The target is a death-on-curing family toxin from a type II toxin-antitoxin system of Rubrobacteraceae.

Target sequence: MPPLGKKPGLPEVLFFHTVSIEQYGGSEGVRDKESLLAAIERPWQASFGQEHFVSTFERAAALMETIIRRHPFVDGNKRTATASASYLLSTFGYEIEAEQQDLEDFAVSIAVGGMDTTENSHWFERHSRKS

Starting nanobody, numbered sequentially: QVQLQESGGGLEQPGGSLRLSCATSGVNSDNSILGWYRQAPGKQRELVATFLSPTNTLYADFVEGRFTISRDNAKNTVYLQMNGLRPEDTAVYYCHALQVDYETVEVRQYWGQGTQVTVSS

The two are predicted to dock like this:
Amino acid sequence: MPPLGKKPGLPEVLFFHTVSIEQYGGSEGVRDKESLLAAIERPWQASFGQEHFVSTFERAAALMETIIRRHPFVDGNKRTATASASYLLSTFGYEIEAEQQDLEDFAVSIAVGGMDTTENSHWFERHSRKS
Amino acid sequence: QVQLQESGGGLEQPGGSLRLSCATSGVNSDNSILGWYRQAPGKQRELVATFLSPTNTLYADFVEGRFTISRDNAKNTVYLQMNGLRPEDTAVYYCHALQVDYETVEVRQYWGQGTQVTVSS
Repeated sequence: MPPLGKKPGLPEVLFFHTVSIEQYGGSEGVRDKESLLAAIERPWQASFGQEHFVSTFERAAALMETIIRRHPFVDGNKRTATASASYLLSTFGYEIEAEQQDLEDFAVSIAVGGMDTTENSHWFERHSRKS
Repeated sequence: QVQLQESGGGLEQPGGSLRLSCATSGVNSDNSILGWYRQAPGKQRELVATFLSPTNTLYADFVEGRFTISRDNAKNTVYLQMNGLRPEDTAVYYCHALQVDYETVEVRQYWGQGTQVTVSS
């Protein structure tokens, strides 16, 4: 029986936030609880019987985008988003293979905007390997 | 109520091995993250390893592949297998739980009492 992926929940995302603040500084805290809960659920949402995101790469992109753009934490939103997306990929059998600077640049590009979830999912597809 | 109890610490020579155990009670895997921290004399407590899932574990850079975290759900126990021990690994090792309240989005952290690991120089 193949292992099933595990979608990131509130404990995992809050853990990544806590570690991000410990390592890089800033103020710990959730600024907007509803935005955080919505970001965690967005990759798995469906409307009219249709899932919004189907591929693992689309789901990772949706999670990362929503945390970065909705800014649910006081600080550490980009780092928390990146760690959470990386974790999602990992539990579904993919590992990001990119230079740290490329990953940071990607997170910044998401914050600036101009690319949709599909375009961002292609970045993950190009920079991930099956593990 | 969450309770964490470490055991398995002791004296070792460089290159030796120890297996730390953490007995857990009151921990629900649906709302908690388990891990290990350590604190050497005069230093800040630092993360060693985190168990996120059976297929996803995290380690501090200084671990350098020498330690392995694992969990036995049937025994409610988390382990830290420590191989290739070095004198700089000398510290008190603490079991740690981060627990989330889904309604309030509050985080609580719980710590065991610690177990001493000493690696002779």

All structures and binding effects here come from computation rather than measurement.

Q: Would Thr104Leu in CDR3 hurt the binder's grip on the target?

A: Yes, predicted binding weakens greatly, so the starting design remains the baseline. Thr104 hydrogen-bonds to target Lys33, whereas the variant cannot be placed reliably. Since that bond involves backbone, it does not readily explain why the side chain matters.

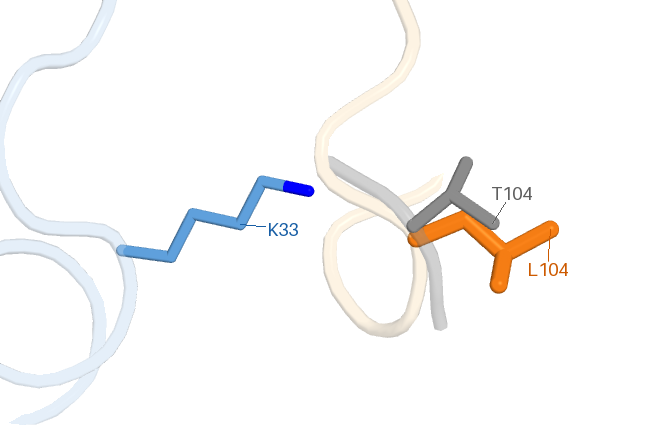
Thr104Leu overlaid on the earlier pose near target Lys33, with the old side chain gray, the new orange and target residues blue. These views use one predicted model apiece and draw its polar contacts as dashes; the discussion ignores those that don't recur across predictions.

Q: Is binding lost with Ser53Asn and Leu58Phe in CDR2, plus Val107Ile in CDR3?

A: Yes, modelled binding declines sharply, and the baseline stays. Originally, Ser53 grazes target Lys6 and Tyr87, Leu58 grazes target Phe15 and Phe16, and Val107 rests against target Leu14. No dependable pose emerges afterwards. Every replacement adds bulk, so crowding is possible, but none can be singled out.

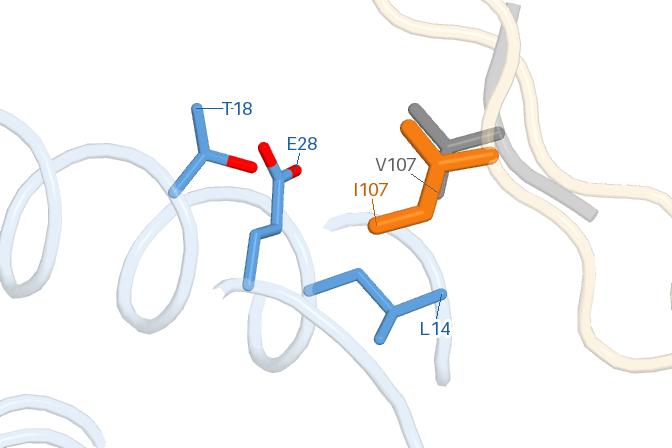
Val107Ile with target Leu14, Thr18 and Glu28.

Q: What are Leu52Ile and Ser53Asn in CDR2, with Tyr102Phe in CDR3, likely to do to binding?

A: They are predicted to diminish it greatly and are dropped. The binder sits differently: its residue 52 trades target Phe16 and Tyr87 for Phe15, and its Asn53 finds no steady partner. Binder residue 102 leaves target Leu10 and Pro11 for Gln23 and a backbone hydrogen bond with Tyr24.

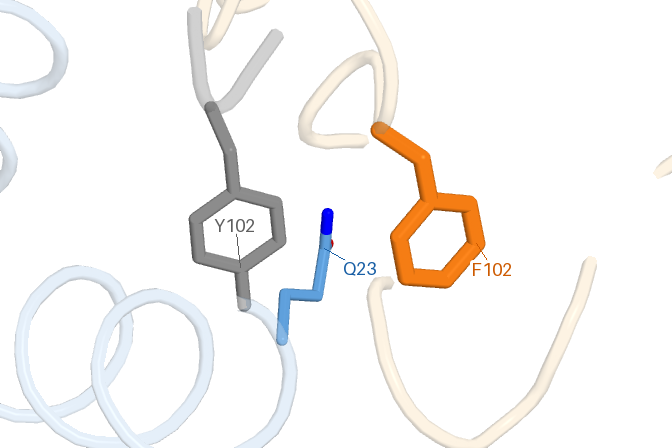
Tyr102Phe near target Gln23, with the old binder overlaid on the new pose.

Q: Does Tyr102Leu in CDR3 favour or disfavour binding?

A: It strongly disfavours predicted binding and is discarded. Tyr102 lies against target Leu10 and Pro11, while the leucine variant has no convincing placement. This helical patch may need a broad ring more than hydrophobicity alone.

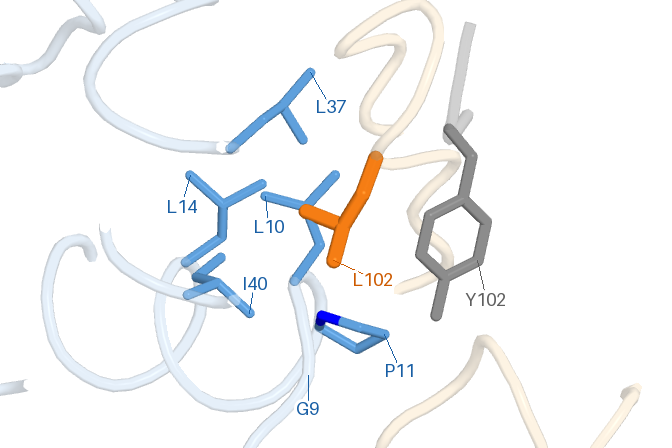
Tyr102Leu overlaid on the earlier pose near target Leu10, Pro11 and Leu14.

Q: Is the binder worse than the baseline after Ile33Arg in CDR1?

A: Yes, it is predicted to bind far worse, so isoleucine stays. Ile33 contacts target Pro11, Glu12 and Phe15. In a different pose, arginine keeps the latter two and forms a salt bridge with Glu12. The charge pairing apparently cannot make up for the disturbed nonpolar fit.

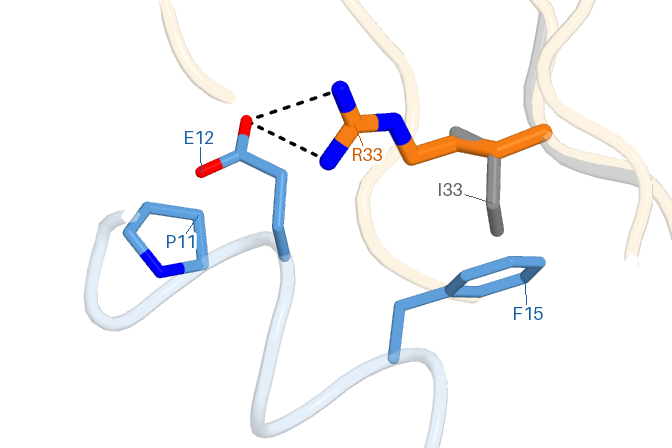
Ile33Arg near target Pro11, Glu12 and Phe15, overlaid in the new pose.

Q: Would Thr55Val and Asn56His in CDR2, with Leu98Phe in CDR3, hurt the binder's grip?

A: No, they improve predicted binding, and this variant becomes the baseline. His56 keeps asparagine's contact with target Tyr87 and hydrogen bond to Ser90, adding packing against Ser90 and Thr91. Phe98 reaches target Leu14 as well as Phe15 and Thr18. Binder residue 55 makes no lasting contact in either form. The two rings plausibly cover the target's helices more fully, though this step cannot separate their contributions.

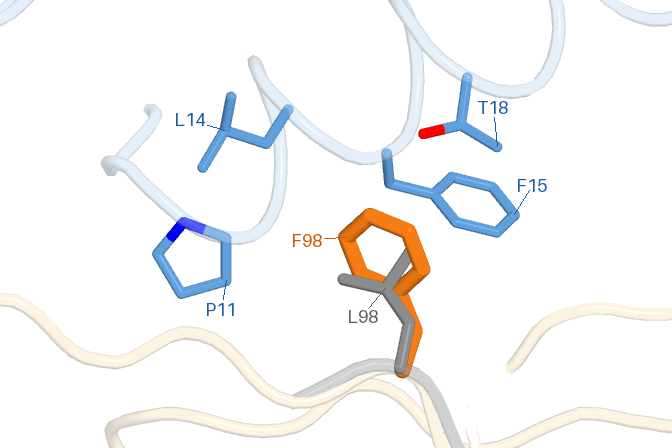
Leu98Phe with target Pro11, Leu14, Phe15 and Thr18.

Q: Is binding lost with Ser53Tyr in CDR2, plus His96Asp and Phe98Ile in CDR3?

A: Yes, computed binding falls steeply, and the baseline holds. Beforehand, Ser53 has no steady partner, His96 brushes target Phe15, and Phe98 covers target Leu14, Phe15 and Thr18. The variant has no reliable pose. Removing a ring while placing a charge beside this largely nonpolar patch may be responsible.

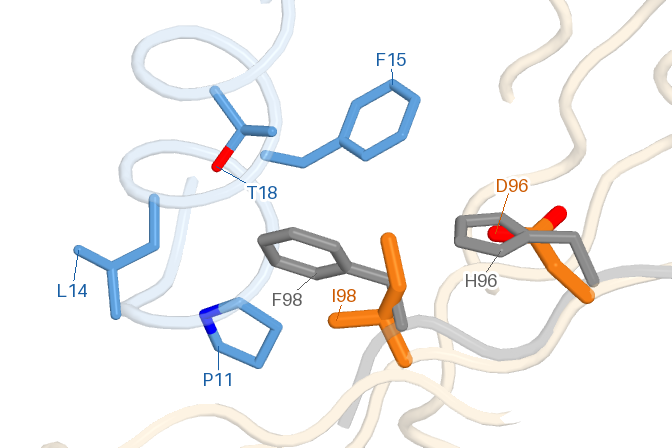
Phe98Ile and His96Asp overlaid on the earlier pose near target Leu14, Phe15 and Thr18.

Q: What are Ile33Leu in CDR1, with Glu103Arg and Thr104Leu in CDR3, likely to do to binding?

A: They are expected to diminish it, so the combination is dropped. In a changed pose, binder residue 33 keeps target Phe15 but exchanges Pro11 and Glu12 for Phe16 and Tyr87. Arg103 meets target Tyr24, where glutamate had no steady partner, and binder residue 104 skims target Gln100 instead of Lys33. Which replacement drives the move is unresolved.

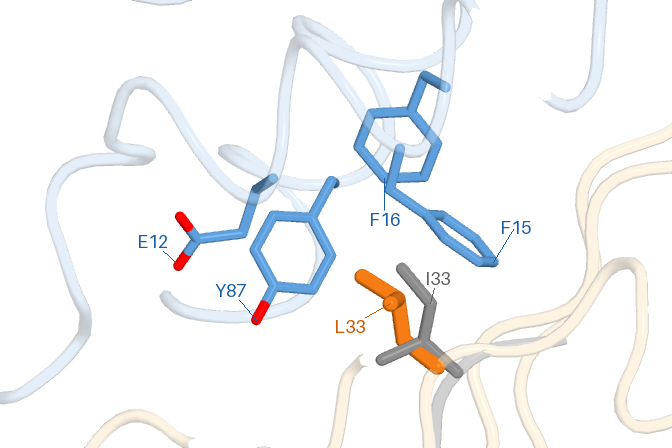
Ile33Leu near target Glu12, Phe15, Phe16 and Tyr87, overlaid in the new pose.

Q: Do Thr50Tyr in CDR2, with Val100Ile and Tyr102Gln in CDR3, favour or disfavour binding?

A: They heavily disfavour modelled binding and are not kept. Binder residue 50 still meets target Phe15, and residue 100 still meets target Leu10, Pro11 and Leu14. However, Gln102 retains only target Leu10, and both it and binder Ile33 lose target Pro11. Poorer coverage of that proline may contribute.

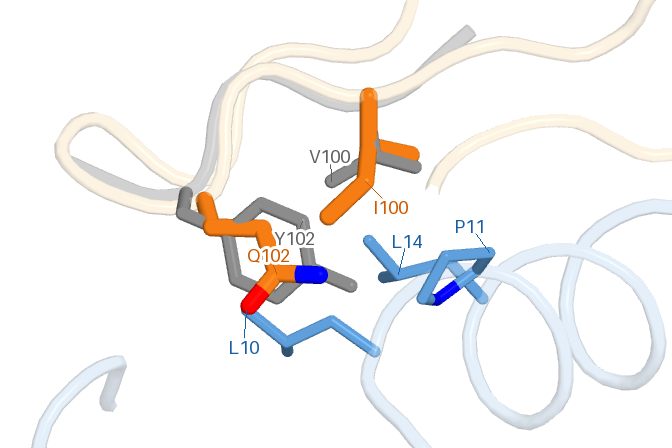
Val100Ile and Tyr102Gln with target Leu10, Pro11 and Leu14.

Q: Is the binder worse than the baseline after Ile33Leu alone?

A: No, it is predicted to bind better and becomes the baseline. Both isomers contact target Pro11, Glu12 and Phe15, so the contacts do not explain the gain; leucine's branching may simply fit better. The earlier loss therefore seems to depend on the accompanying CDR3 replacements.

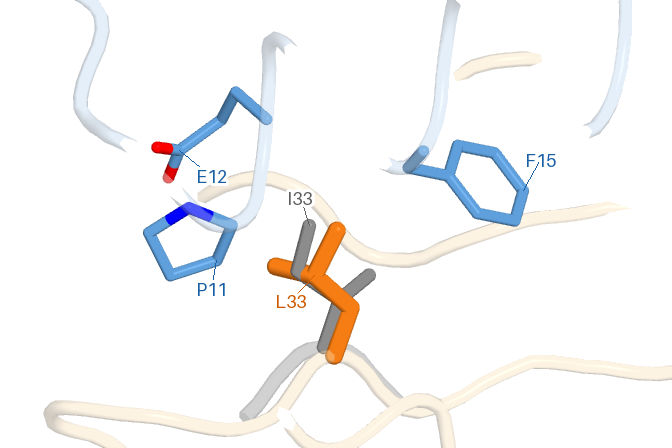
Ile33Leu with target Pro11, Glu12 and Phe15.

Q: Would Leu33Val in CDR1 hurt the binder's grip?

A: Yes, predicted binding weakens greatly, so leucine stays. The pose shifts, taking binder residue 33 from target Pro11, Glu12 and Phe15 to Phe15, Phe16 and Tyr87. In the binder's framework, Tyr37 loses its hydrogen bond and packing with target Glu22, and Leu47 loses target Phe15. Valine may be too short to support the previous arrangement.

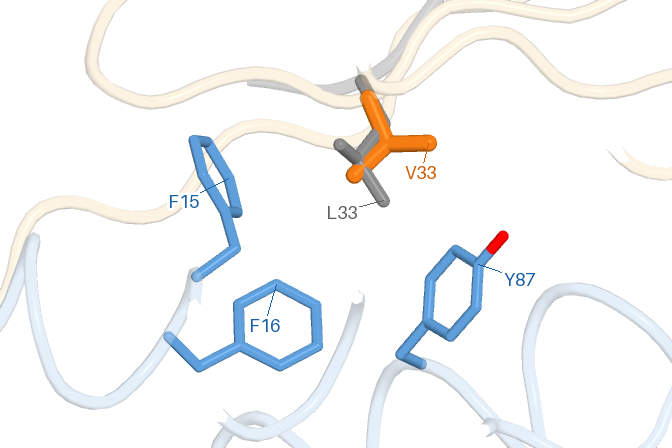
Leu33Val near target Phe15, Phe16 and Tyr87, overlaid in the new pose.

Q: Is binding lost with Ser53Asp in CDR2, plus Val107Ala and Gln109His in CDR3?

A: No, predicted binding improves, and all three enter the baseline. Where serine only grazes target Tyr87, Asp53 hydrogen-bonds to it and nestles against both it and Leu4. A carboxylate is a good acceptor for a tyrosine hydroxyl, which may help, though no replacement is isolated. Ala107 loosens the contact with target Leu14, and binder residue 109 still just brushes target Thr18. Elsewhere in the binder, Val55 gains target Leu4 and Leu58 gains target Phe15, while His56 loses its hydrogen bond to target Ser90.

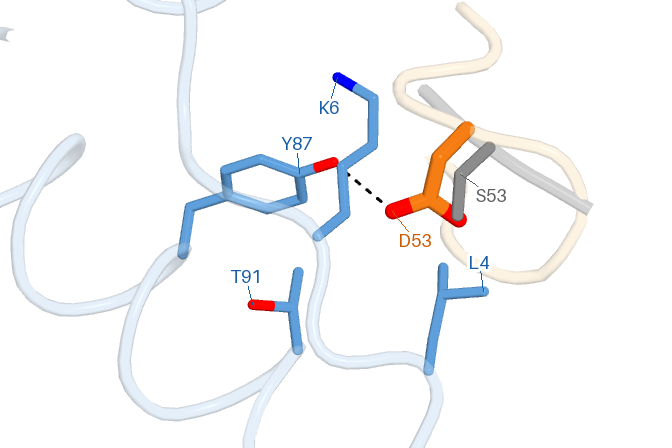
Ser53Asp with target Leu4, Lys6, Tyr87 and Thr91.

Q: What is Leu33Gln in CDR1 likely to do to binding?

A: It is expected to diminish it, leaving the baseline unchanged. Leucine touches target Pro11 and Phe15, but glutamine keeps only Phe15. Binder Leu52 gains target Phe15, while binder Leu58 loses it and binder Leu47 loses target Val19. A polar amide probably suits this nonpolar spot poorly.

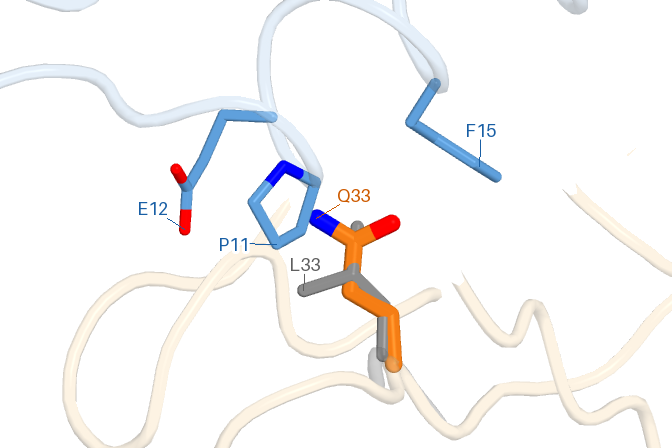
Leu33Gln with target Pro11, Glu12 and Phe15.

Q: Do Thr50Ile in CDR2, with Phe98Leu and Tyr102Gln in CDR3, favour or disfavour binding?

A: They disfavour computed binding and are set aside. Ile50 keeps target Phe15, but Leu98 gives up target Thr18, and Gln102 holds neither target Leu10 nor Pro11. Binder Thr104 also loses its backbone bond to target Lys33. Removing both rings may outweigh gains elsewhere, including binder His56's restored hydrogen bond to target Ser90.

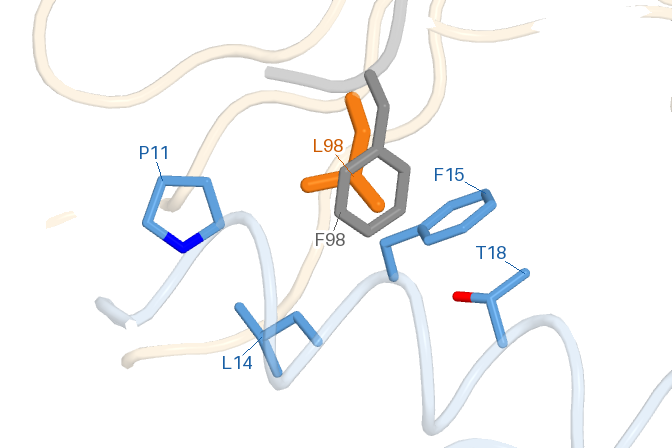
Phe98Leu with target Pro11, Leu14, Phe15 and Thr18.

Q: Is the binder worse than the baseline after Val100Met in CDR3?

A: Yes, it is predicted to bind far worse, so valine stays. Both side chains contact target Leu10, Pro11 and Leu14, and binder His56 even regains its bond to target Ser90. The contacts leave the loss unexplained, although long, flexible methionine may be harder to accommodate.

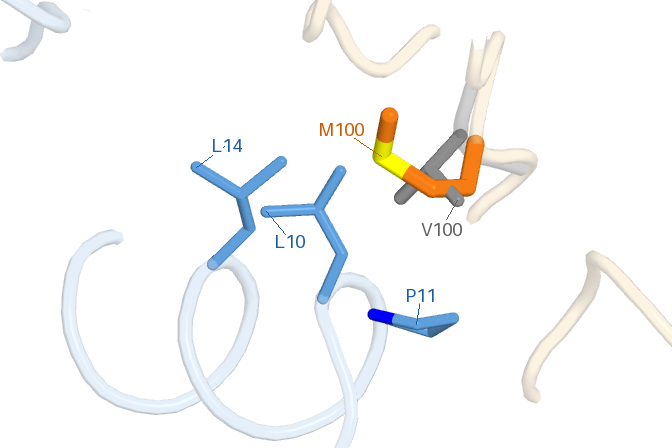
Val100Met with target Leu10, Pro11 and Leu14.

Q: Would Leu52Asn and Leu58Phe in CDR2, with Ala107Gly in CDR3, hurt the binder's grip?

A: Yes, modelled binding weakens severely, and the baseline stands. Asn52 adds a hydrogen bond to target Tyr87 but loses Phe16, Phe58 leaves target Phe15, and Gly107, like alanine, only skims target Leu14. Binder His109 settles against target Thr18, but binder Asp53 loses target Leu4 and Tyr87. Disrupted CDR2 packing is a plausible cause.

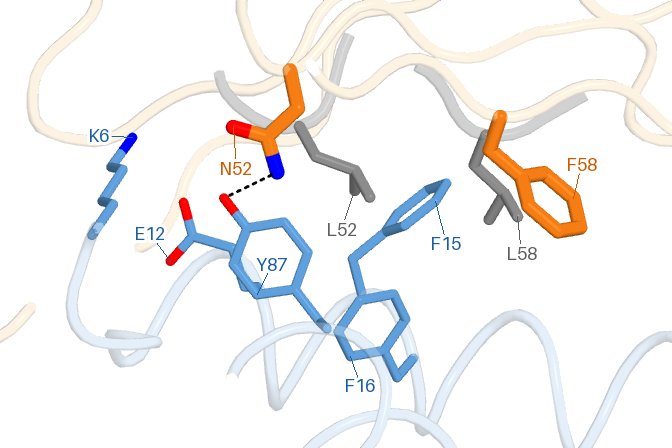
Leu52Asn and Leu58Phe with target Phe15, Phe16 and Tyr87.

Q: Is binding lost with Leu52Phe and Asp53Glu in CDR2, plus Glu106Gln in CDR3?

A: Yes, predicted binding drops sharply, and none is kept. Phe52 adds target Glu12 and Phe15 to leucine's contacts, but Glu53 has only a backbone hydrogen bond with target Tyr87, losing aspartate's packing. Gln106 still grazes target Leu14 but no longer Lys33. Binder Val55 and Leu58 lose target Leu4 and Phe15, respectively, suggesting that the larger side chains displace their neighbours.

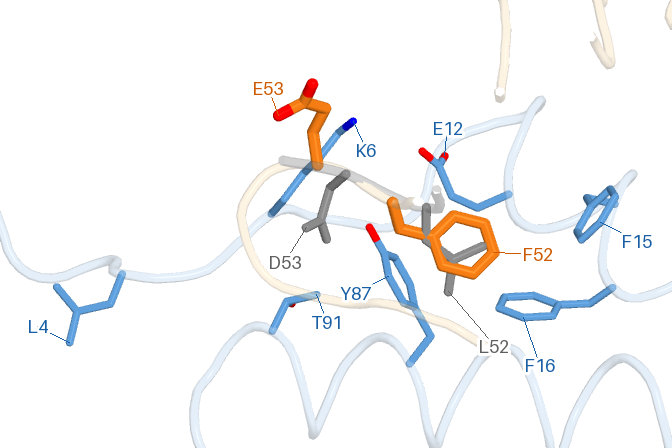
Leu52Phe and Asp53Glu with target Leu4, Glu12, Phe15, Phe16 and Tyr87.

The best design carries Ile33Leu, Ser53Asp, Thr55Val, Asn56His, Leu98Phe, Val107Ala and Gln109His. It has a confidently modelled interface and is predicted to bind far better than the start.

Final sequence: QVQLQESGGGLEQPGGSLRLSCATSGVNSDNSLLGWYRQAPGKQRELVATFLDPVHTLYADFVEGRFTISRDNAKNTVYLQMNGLRPEDTAVYYCHAFQVDYETVEARHYWGQGTQVTVSS

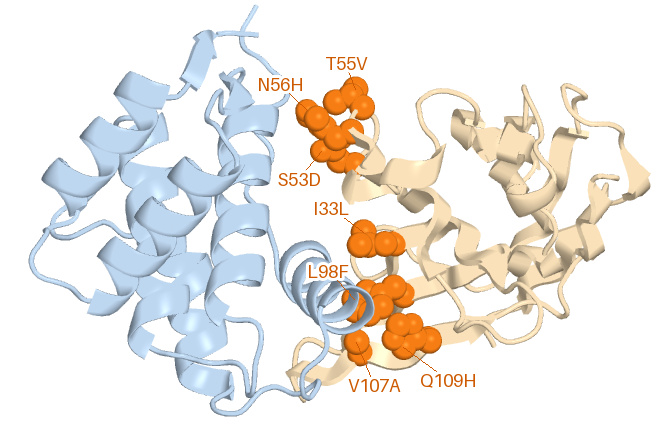
The final complex, with the target pale blue, the binder pale orange and side chains that differ from the start as orange spheres.

The predictions favour closely fitted nonpolar cover for the target helix bearing Leu10, Pro11, Leu14 and Phe15. On the binder, single replacements support leucine at 33, compact valine at 100 and tyrosine at 102. Combined replacements suggest phenylalanine at 98, along with Leu52, Asp53 and His56 to supply packing and a hydrogen bond around target Tyr87. Binder Tyr37 and Thr104 add hydrogen bonds to target Glu22 and Lys33, respectively.

The predictions argue against shorter, polar or positively charged side chains at binder position 33, methionine at 100, and leucine at 102 or 104. Less certainly, they discourage replacing binder Leu52 or Leu58. An extra salt bridge or hydrogen bond appears to be a poor trade when it costs the surrounding packing.